The target is RES domain protein, shown here as a sequence that may be one domain of it: MASAKAAEFTIYRMHSSAFAASDSTGAMRAPGRWHSQGTRVVYAAEHISLALLETLIHAGGRKLPPRSLTSITVPATVMVETSKWLDDPASRAFGDLWVKSARTAILRVPSIAVNKLEDNFVLNPAHPDFHKIRFNKPEPFALDPRYLTL

The binder is a nanobody, numbered sequentially along the chain shown, and it starts as: QVQLVESGGGLVQPGGSLRLSCAASGFTFRKYEMAWFRQAPGKEREGVSWLPPDSDYSTYVDSVKDRFTISRHNANNTVYLQMNMLKPEDTAIYYCAANNLDNTKVPRGRYEYWGQGTQVTVSS

Every structure and every verdict on binding below comes from computation, and no experiment stands behind any of them.

The starting nanobody is the first template, and step one makes two mutations in it: W50Y in CDR2 and R108E in CDR3. Together they are predicted to strongly destabilize the complex, so the template stays as it is. In the template, W50 lies against the target's M79, E81, R103 and T104, while the side chain of R108 hydrogen-bonds to the backbone of the target's K100 and rests on K100 and A102. The model finds no reliable placement for the double mutant. Tyrosine offers a smaller aromatic surface than tryptophan, which may contribute, but the pair cannot be separated.

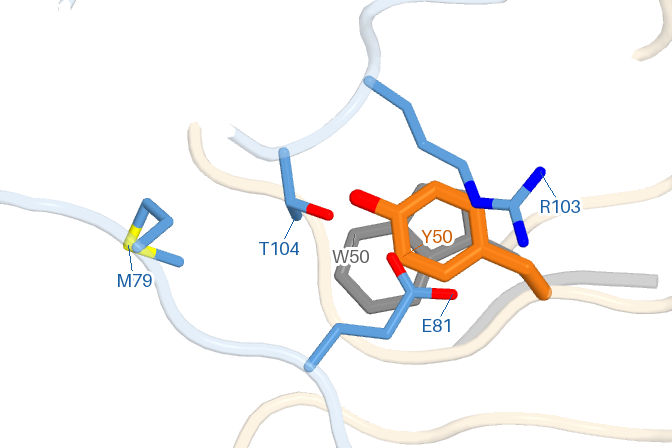
Close-up of W50Y, with the old side chain in gray, the new one in orange and the target's M79, E81, R103 and T104 in blue. Here and below, any dashes link polar atoms that lie close in one sampled model; the text counts only contacts that most of the models share.

Step two tests G109E, a single mutation in CDR3. The complex is predicted to be strongly destabilized, and the mutation is dropped. G109 pairs with the target's S101 through a hydrogen bond between the two backbones. The variant has no dependable pose, so its new contacts are unknown. A likely reason is size: glutamate brings a long side chain to a place where glycine has none.

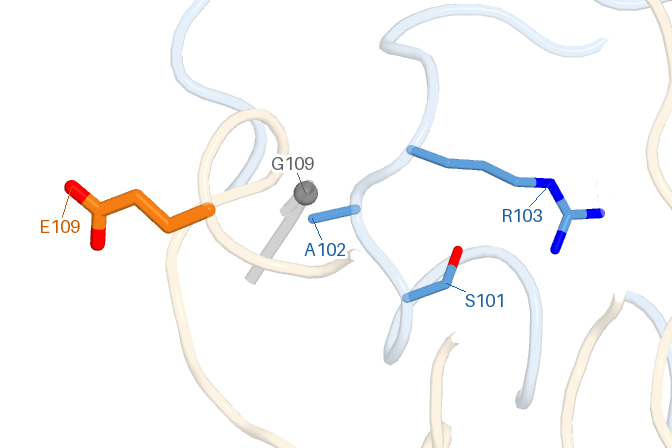
Close-up of G109E, laid onto the template's pose, with the target's S101, A102 and R103.

In step three the mutation is Y57F, in CDR2. It is predicted to stabilize the complex and becomes part of the template. Y57 hydrogen-bonds to the target's S83 and to the backbone of K84, and its ring rests on L86 and F94. F57 gives up both hydrogen bonds but keeps L86 and F94, and now also packs against S83 and K84. The aromatic contact with nonpolar neighbors seems to matter more here than the tyrosine's hydroxyl.

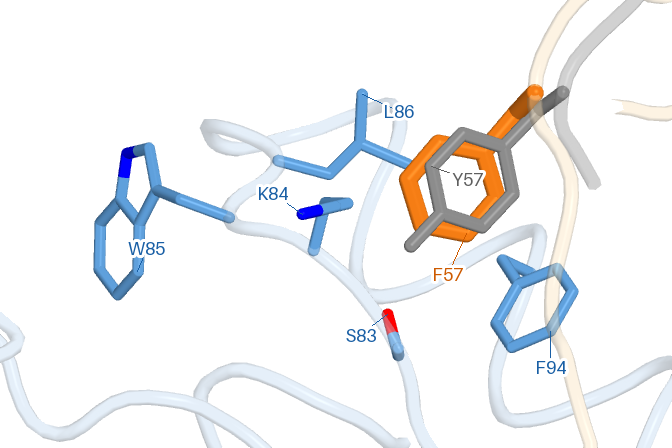
Close-up of Y57F, with the target's S83, K84, W85, L86 and F94.

Step four combines E33P in CDR1 with L101M in CDR3. The pair is predicted to strongly destabilize the complex, and neither mutation is kept. In the template, E33 forms a salt bridge with the target's R103. L101 packs on L97 and S101, and its backbone hydrogen-bonds to K100. The variant's interface cannot be modelled with confidence. Proline has no charge to offer R103, a plausible part of the loss, though the effect of L101M remains unknown.

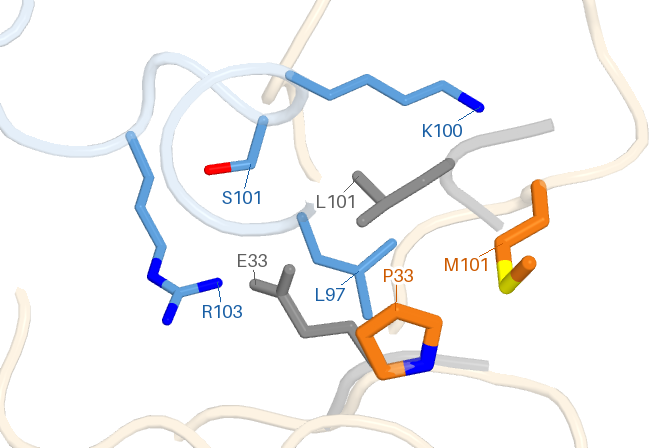
Close-up of L101M and E33P, laid onto the template's pose, with the target's L97, K100, S101 and R103.

L101F is the only mutation of step five, and it is predicted to destabilize the complex. The template keeps L101. F101 still packs on the target's S101 but loses L97 and the backbone hydrogen bond to K100, and the binder's R108 loses its contact with K100 as well. The larger, rigid ring probably fits this spot less well than leucine.

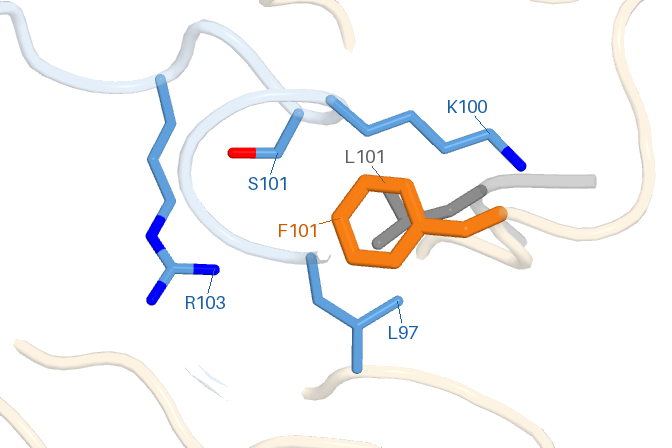
Close-up of L101F, with the target's L97, K100, S101 and R103.

Step six changes two CDR3 residues, D102E and R108Y. The outcome is a predicted destabilization, so both are set aside. D102 forms a salt bridge with the target's K100; E102 carries the same charge yet makes no lasting contact. Y108 rests on K100 and S101, where R108 touches K100 and A102. The lost salt bridge is a reasonable suspect, and it suggests that charge alone is not enough at position 102: side-chain length may count too.

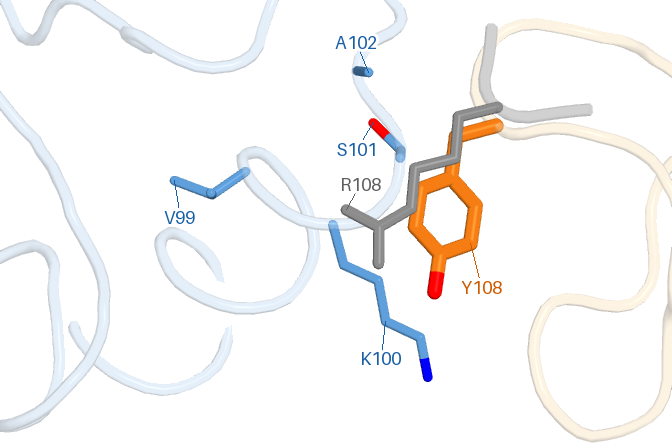
Close-up of R108Y, with the target's V99, K100, S101 and A102.

Step seven pairs T59V in CDR2 with R108F in CDR3, and the complex is predicted to be strongly destabilized. The template is unchanged. T59 hydrogen-bonds to the target's E81 and packs on E81, T82, S83 and F94. No trustworthy pose emerges for the variant. Valine is close to threonine in size but cannot make that hydrogen bond, which may explain part of the result; R108F may account for the rest.

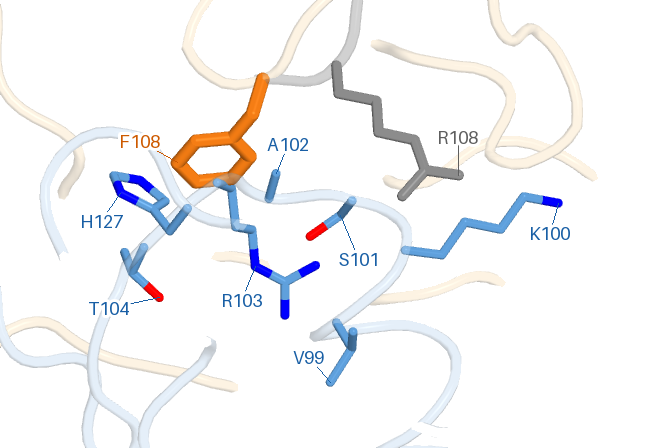
Close-up of R108F, laid onto the template's pose, with the target's V99, K100, S101, A102, R103, T104 and H127.

The mutations in step eight are F57M in CDR2 and L101N in CDR3. A strong destabilization of the complex is predicted, and the template carries on without them. F57 lies on the target's S83, K84, L86 and F94, and L101 on L97 and S101, but the variant's own contacts cannot be read. Methionine is nonpolar but not aromatic, and asparagine is polar where leucine is not. Either change could be harmful.

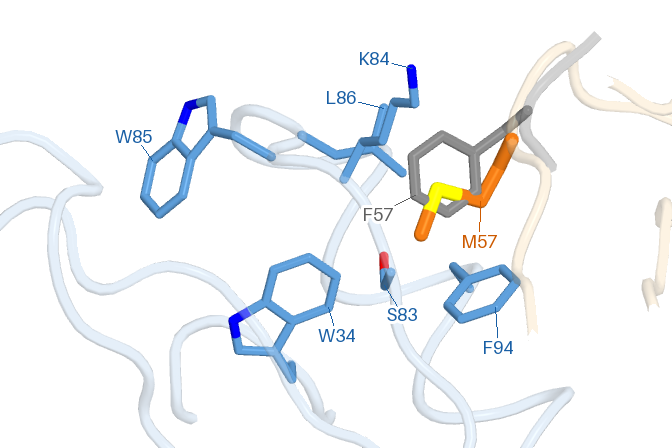
Close-up of F57M, with the target's W34, S83, K84, W85, L86 and F94.

Step nine returns to position 101 with L101D alone, which is predicted to destabilize the complex. Leucine stays in the template. D101 has only a faint contact with the target's L97 and no longer hydrogen-bonds to K100. Nearby, D102 loses its salt bridge with K100 and F57 its contact with S83, while R108 gains one with S101. A charged side chain is probably a poor partner for the nonpolar L97.

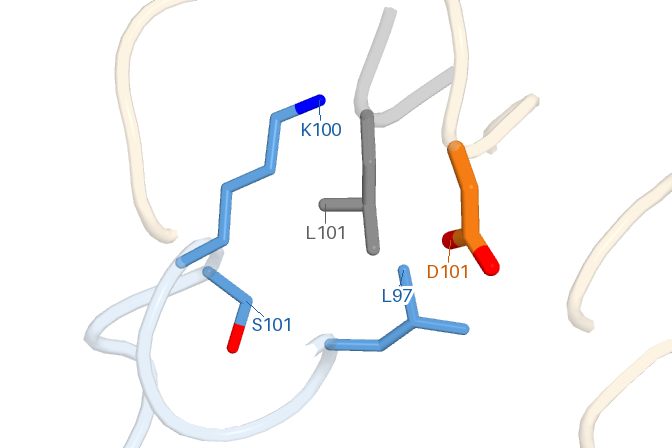
Close-up of L101D, with the target's L97, K100 and S101.

For T59S, the CDR2 mutation of step ten, the predicted stability of the complex is about the same, so the template keeps threonine. S59 retains the hydrogen bond to the target's E81 and the packing on E81 and F94, but not the contacts with T82 and S83. F57 shifts as well, losing S83, K84 and F94 and gaining A90. Keeping the hydroxyl may be what makes serine tolerable.

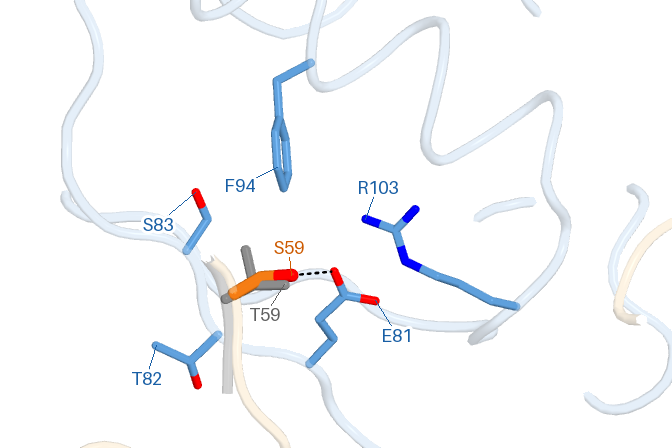
Close-up of T59S, with the target's E81, T82, S83, F94 and R103.

Step eleven trims two side chains, with P52A in CDR2 and R108G in CDR3. The pair is predicted to destabilize the complex and is not adopted. P52 packs on the target's F94, whereas A52 has no steady partner. G108 only grazes S101, leaving K100 and A102 uncovered by this residue. D102 also loses its salt bridge with K100, L101 its contact with S101, and F57 its contact with K84. Smaller side chains probably cover too little of the surface, though the two shares cannot be told apart.

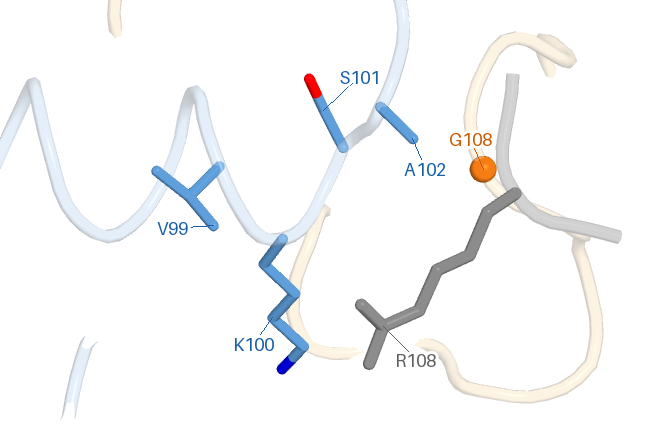
Close-up of R108G, with the target's V99, K100, S101 and A102.

In step twelve, T59N joins L101I. They are predicted to strongly destabilize the complex, and the template keeps T59 and L101. The model gives no reliable pose, so whether N59 can still hydrogen-bond to the target's E81 is unknown. Asparagine is larger and more polar than threonine, a possible difficulty beside F94, while isoleucine is a close relative of leucine.

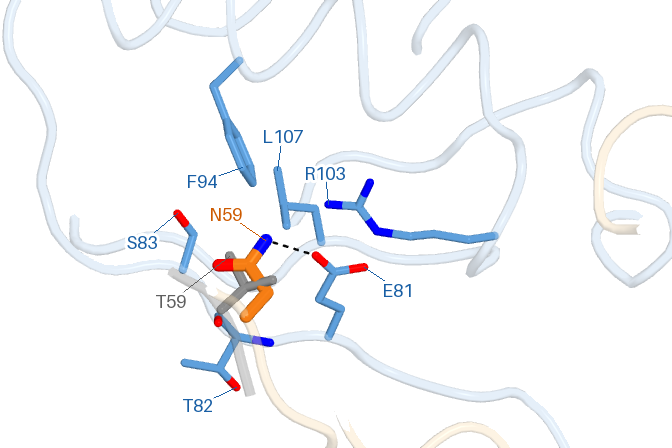
Close-up of T59N, with the target's E81, T82, S83, F94, R103 and L107.

Step thirteen puts T59L into CDR2 by itself, and the prediction is again a strongly destabilized complex. Threonine remains. No pose can be trusted, but here a single mutation carries the whole effect. Leucine is bulkier than threonine and cannot hydrogen-bond to the target's E81 through its side chain, which is the likely weakness.

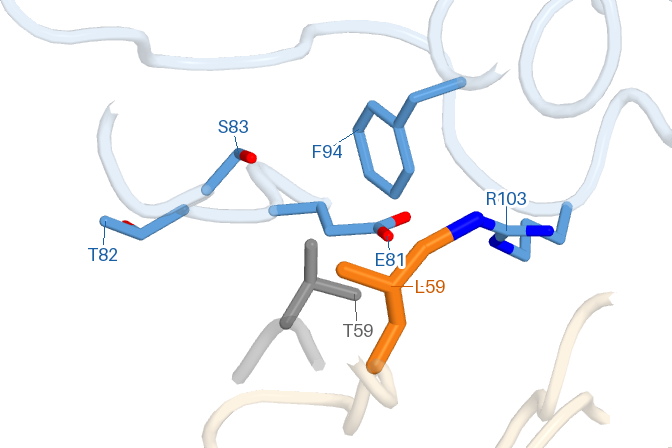
Close-up of T59L, with the target's E81, T82, S83, F94 and R103.

Step fourteen makes N99K and L101I, both in CDR3. Together they are predicted to stabilize the complex, and both enter the template. N99 has no steady contact, while the side chain of K99 hydrogen-bonds to the backbone of the target's S101. I101 packs on L97, K100 and S101, and E33 gains a hydrogen bond to S101. There are costs: D62 loses its hydrogen bond to T82, R108 moves from K100 to P128, and G109 pairs with A102 instead of S101. The new lysine contact is a plausible source of the gain, but no variant isolates it.

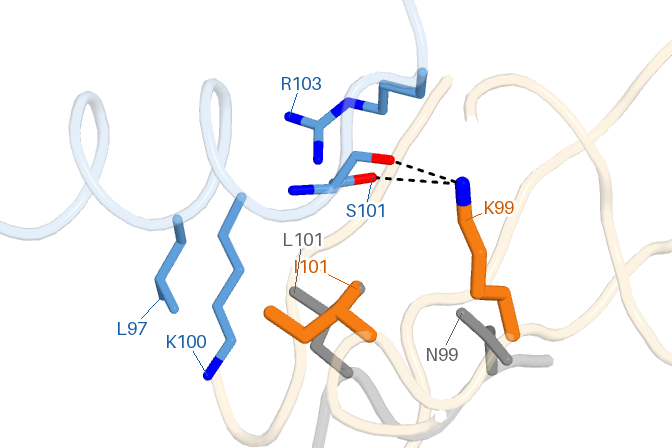
Close-up of L101I and N99K, with the target's L97, K100, S101 and R103.

P52H in CDR2 and Y111F in CDR3 make up step fifteen, which is predicted to strongly destabilize the complex. The template keeps P52 and Y111. H52 leaves the target's F94 and only brushes L97, and F111 loses the slight contact Y111 has with R103. Elsewhere, E33 loses its hydrogen bond to S101 and its packing on R103, and W50 loses M79; D62 gains contacts with V80 and T82, which do not compensate. The polar histidine seems a weaker match for F94 than proline.

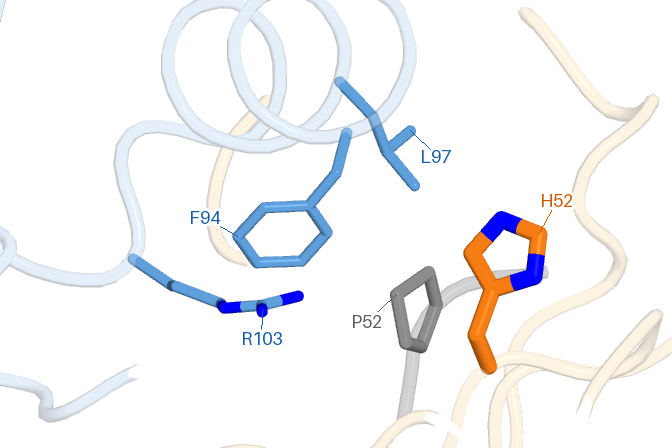
Close-up of P52H, with the target's F94, L97 and R103.

Step sixteen combines F57H in CDR2 with I101L in CDR3, which restores the original leucine. The complex is predicted to be stabilized, and both mutations are carried forward. H57 keeps the packing on the target's L86 and F94 and adds a hydrogen bond to S83. L101 touches the same three residues as I101. D62 regains its hydrogen bond to T82, and G109 returns to S101. Histidine is both aromatic and polar, which may suit this mixed patch, though I101L could share the credit.

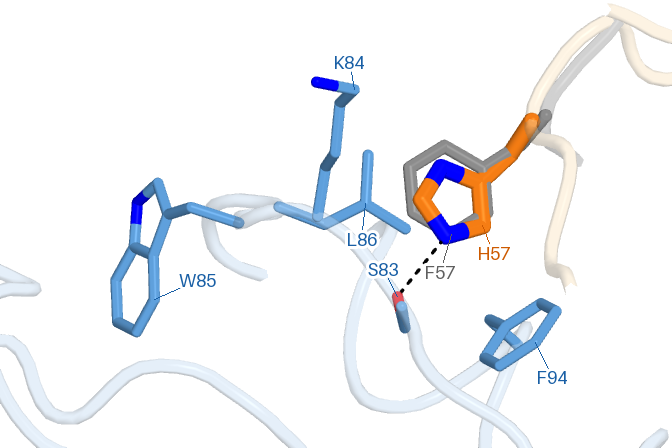
Close-up of F57H, with the target's S83, K84, W85, L86 and F94.

Step seventeen tries H57D in CDR2 and L101P in CDR3. The prediction is a strong destabilization, and the template is left alone. The variant has no dependable pose. Aspartate lacks the aromatic ring that rests on the target's L86 and F94, and proline replaces a leucine that packs on L97, K100 and S101. Either loss could matter.

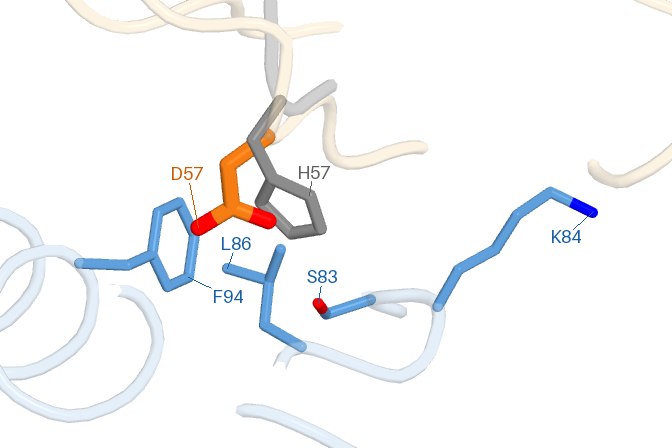
Close-up of H57D, laid onto the template's pose, with the target's S83, K84, L86 and F94.

The best design overall is the template from step sixteen. It differs from the starting nanobody by Y57H and N99K, and its complex is predicted to be far more stable: QVQLVESGGGLVQPGGSLRLSCAASGFTFRKYEMAWFRQAPGKEREGVSWLPPDSDHSTYVDSVKDRFTISRHNANNTVYLQMNMLKPEDTAIYYCAAKNLDNTKVPRGRYEYWGQGTQVTVSS

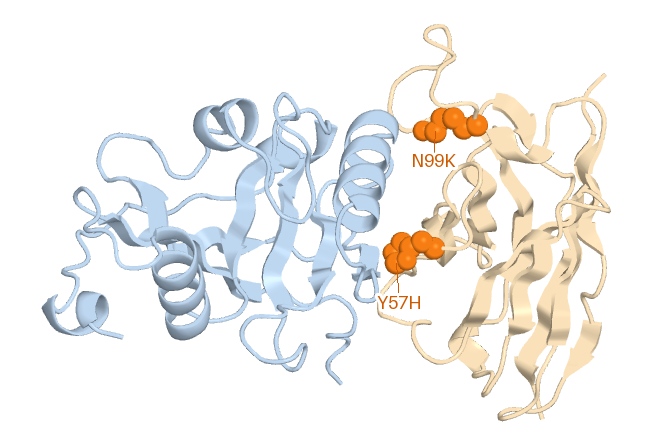
The whole final complex, with the target in pale blue, the binder in pale orange and the side chains that differ from the start as orange spheres.

For this target, the predictions favor a binder that matches a nonpolar patch, a few polar groups and two positive charges. Position 57 needs an aromatic side chain over the target's L86 and F94: phenylalanine does better than tyrosine, and histidine is better still in a paired step, while methionine and aspartate appear only in failing pairs. Position 59 needs a small side chain with a hydroxyl to meet E81. Serine matches threonine, leucine fails alone, and valine and asparagine fail in pairs.

Position 101 favors a branched nonpolar side chain against L97. Leucine serves well and isoleucine is acceptable in one improving pair, whereas phenylalanine and aspartate are each worse alone. Lysine at 99 looks useful for reaching S101, though it was never tested by itself. Glycine at 109 should stay, since glutamate there is strongly unfavorable.

The negative charges of E33, facing R103, and D102, facing K100, are best kept, as are W50, P52 and R108. The evidence for these five is weaker, because their mutations were tried only in pairs. What to avoid is bulk at 109, a charge or a large ring at 101, and the loss of the hydroxyl at 59.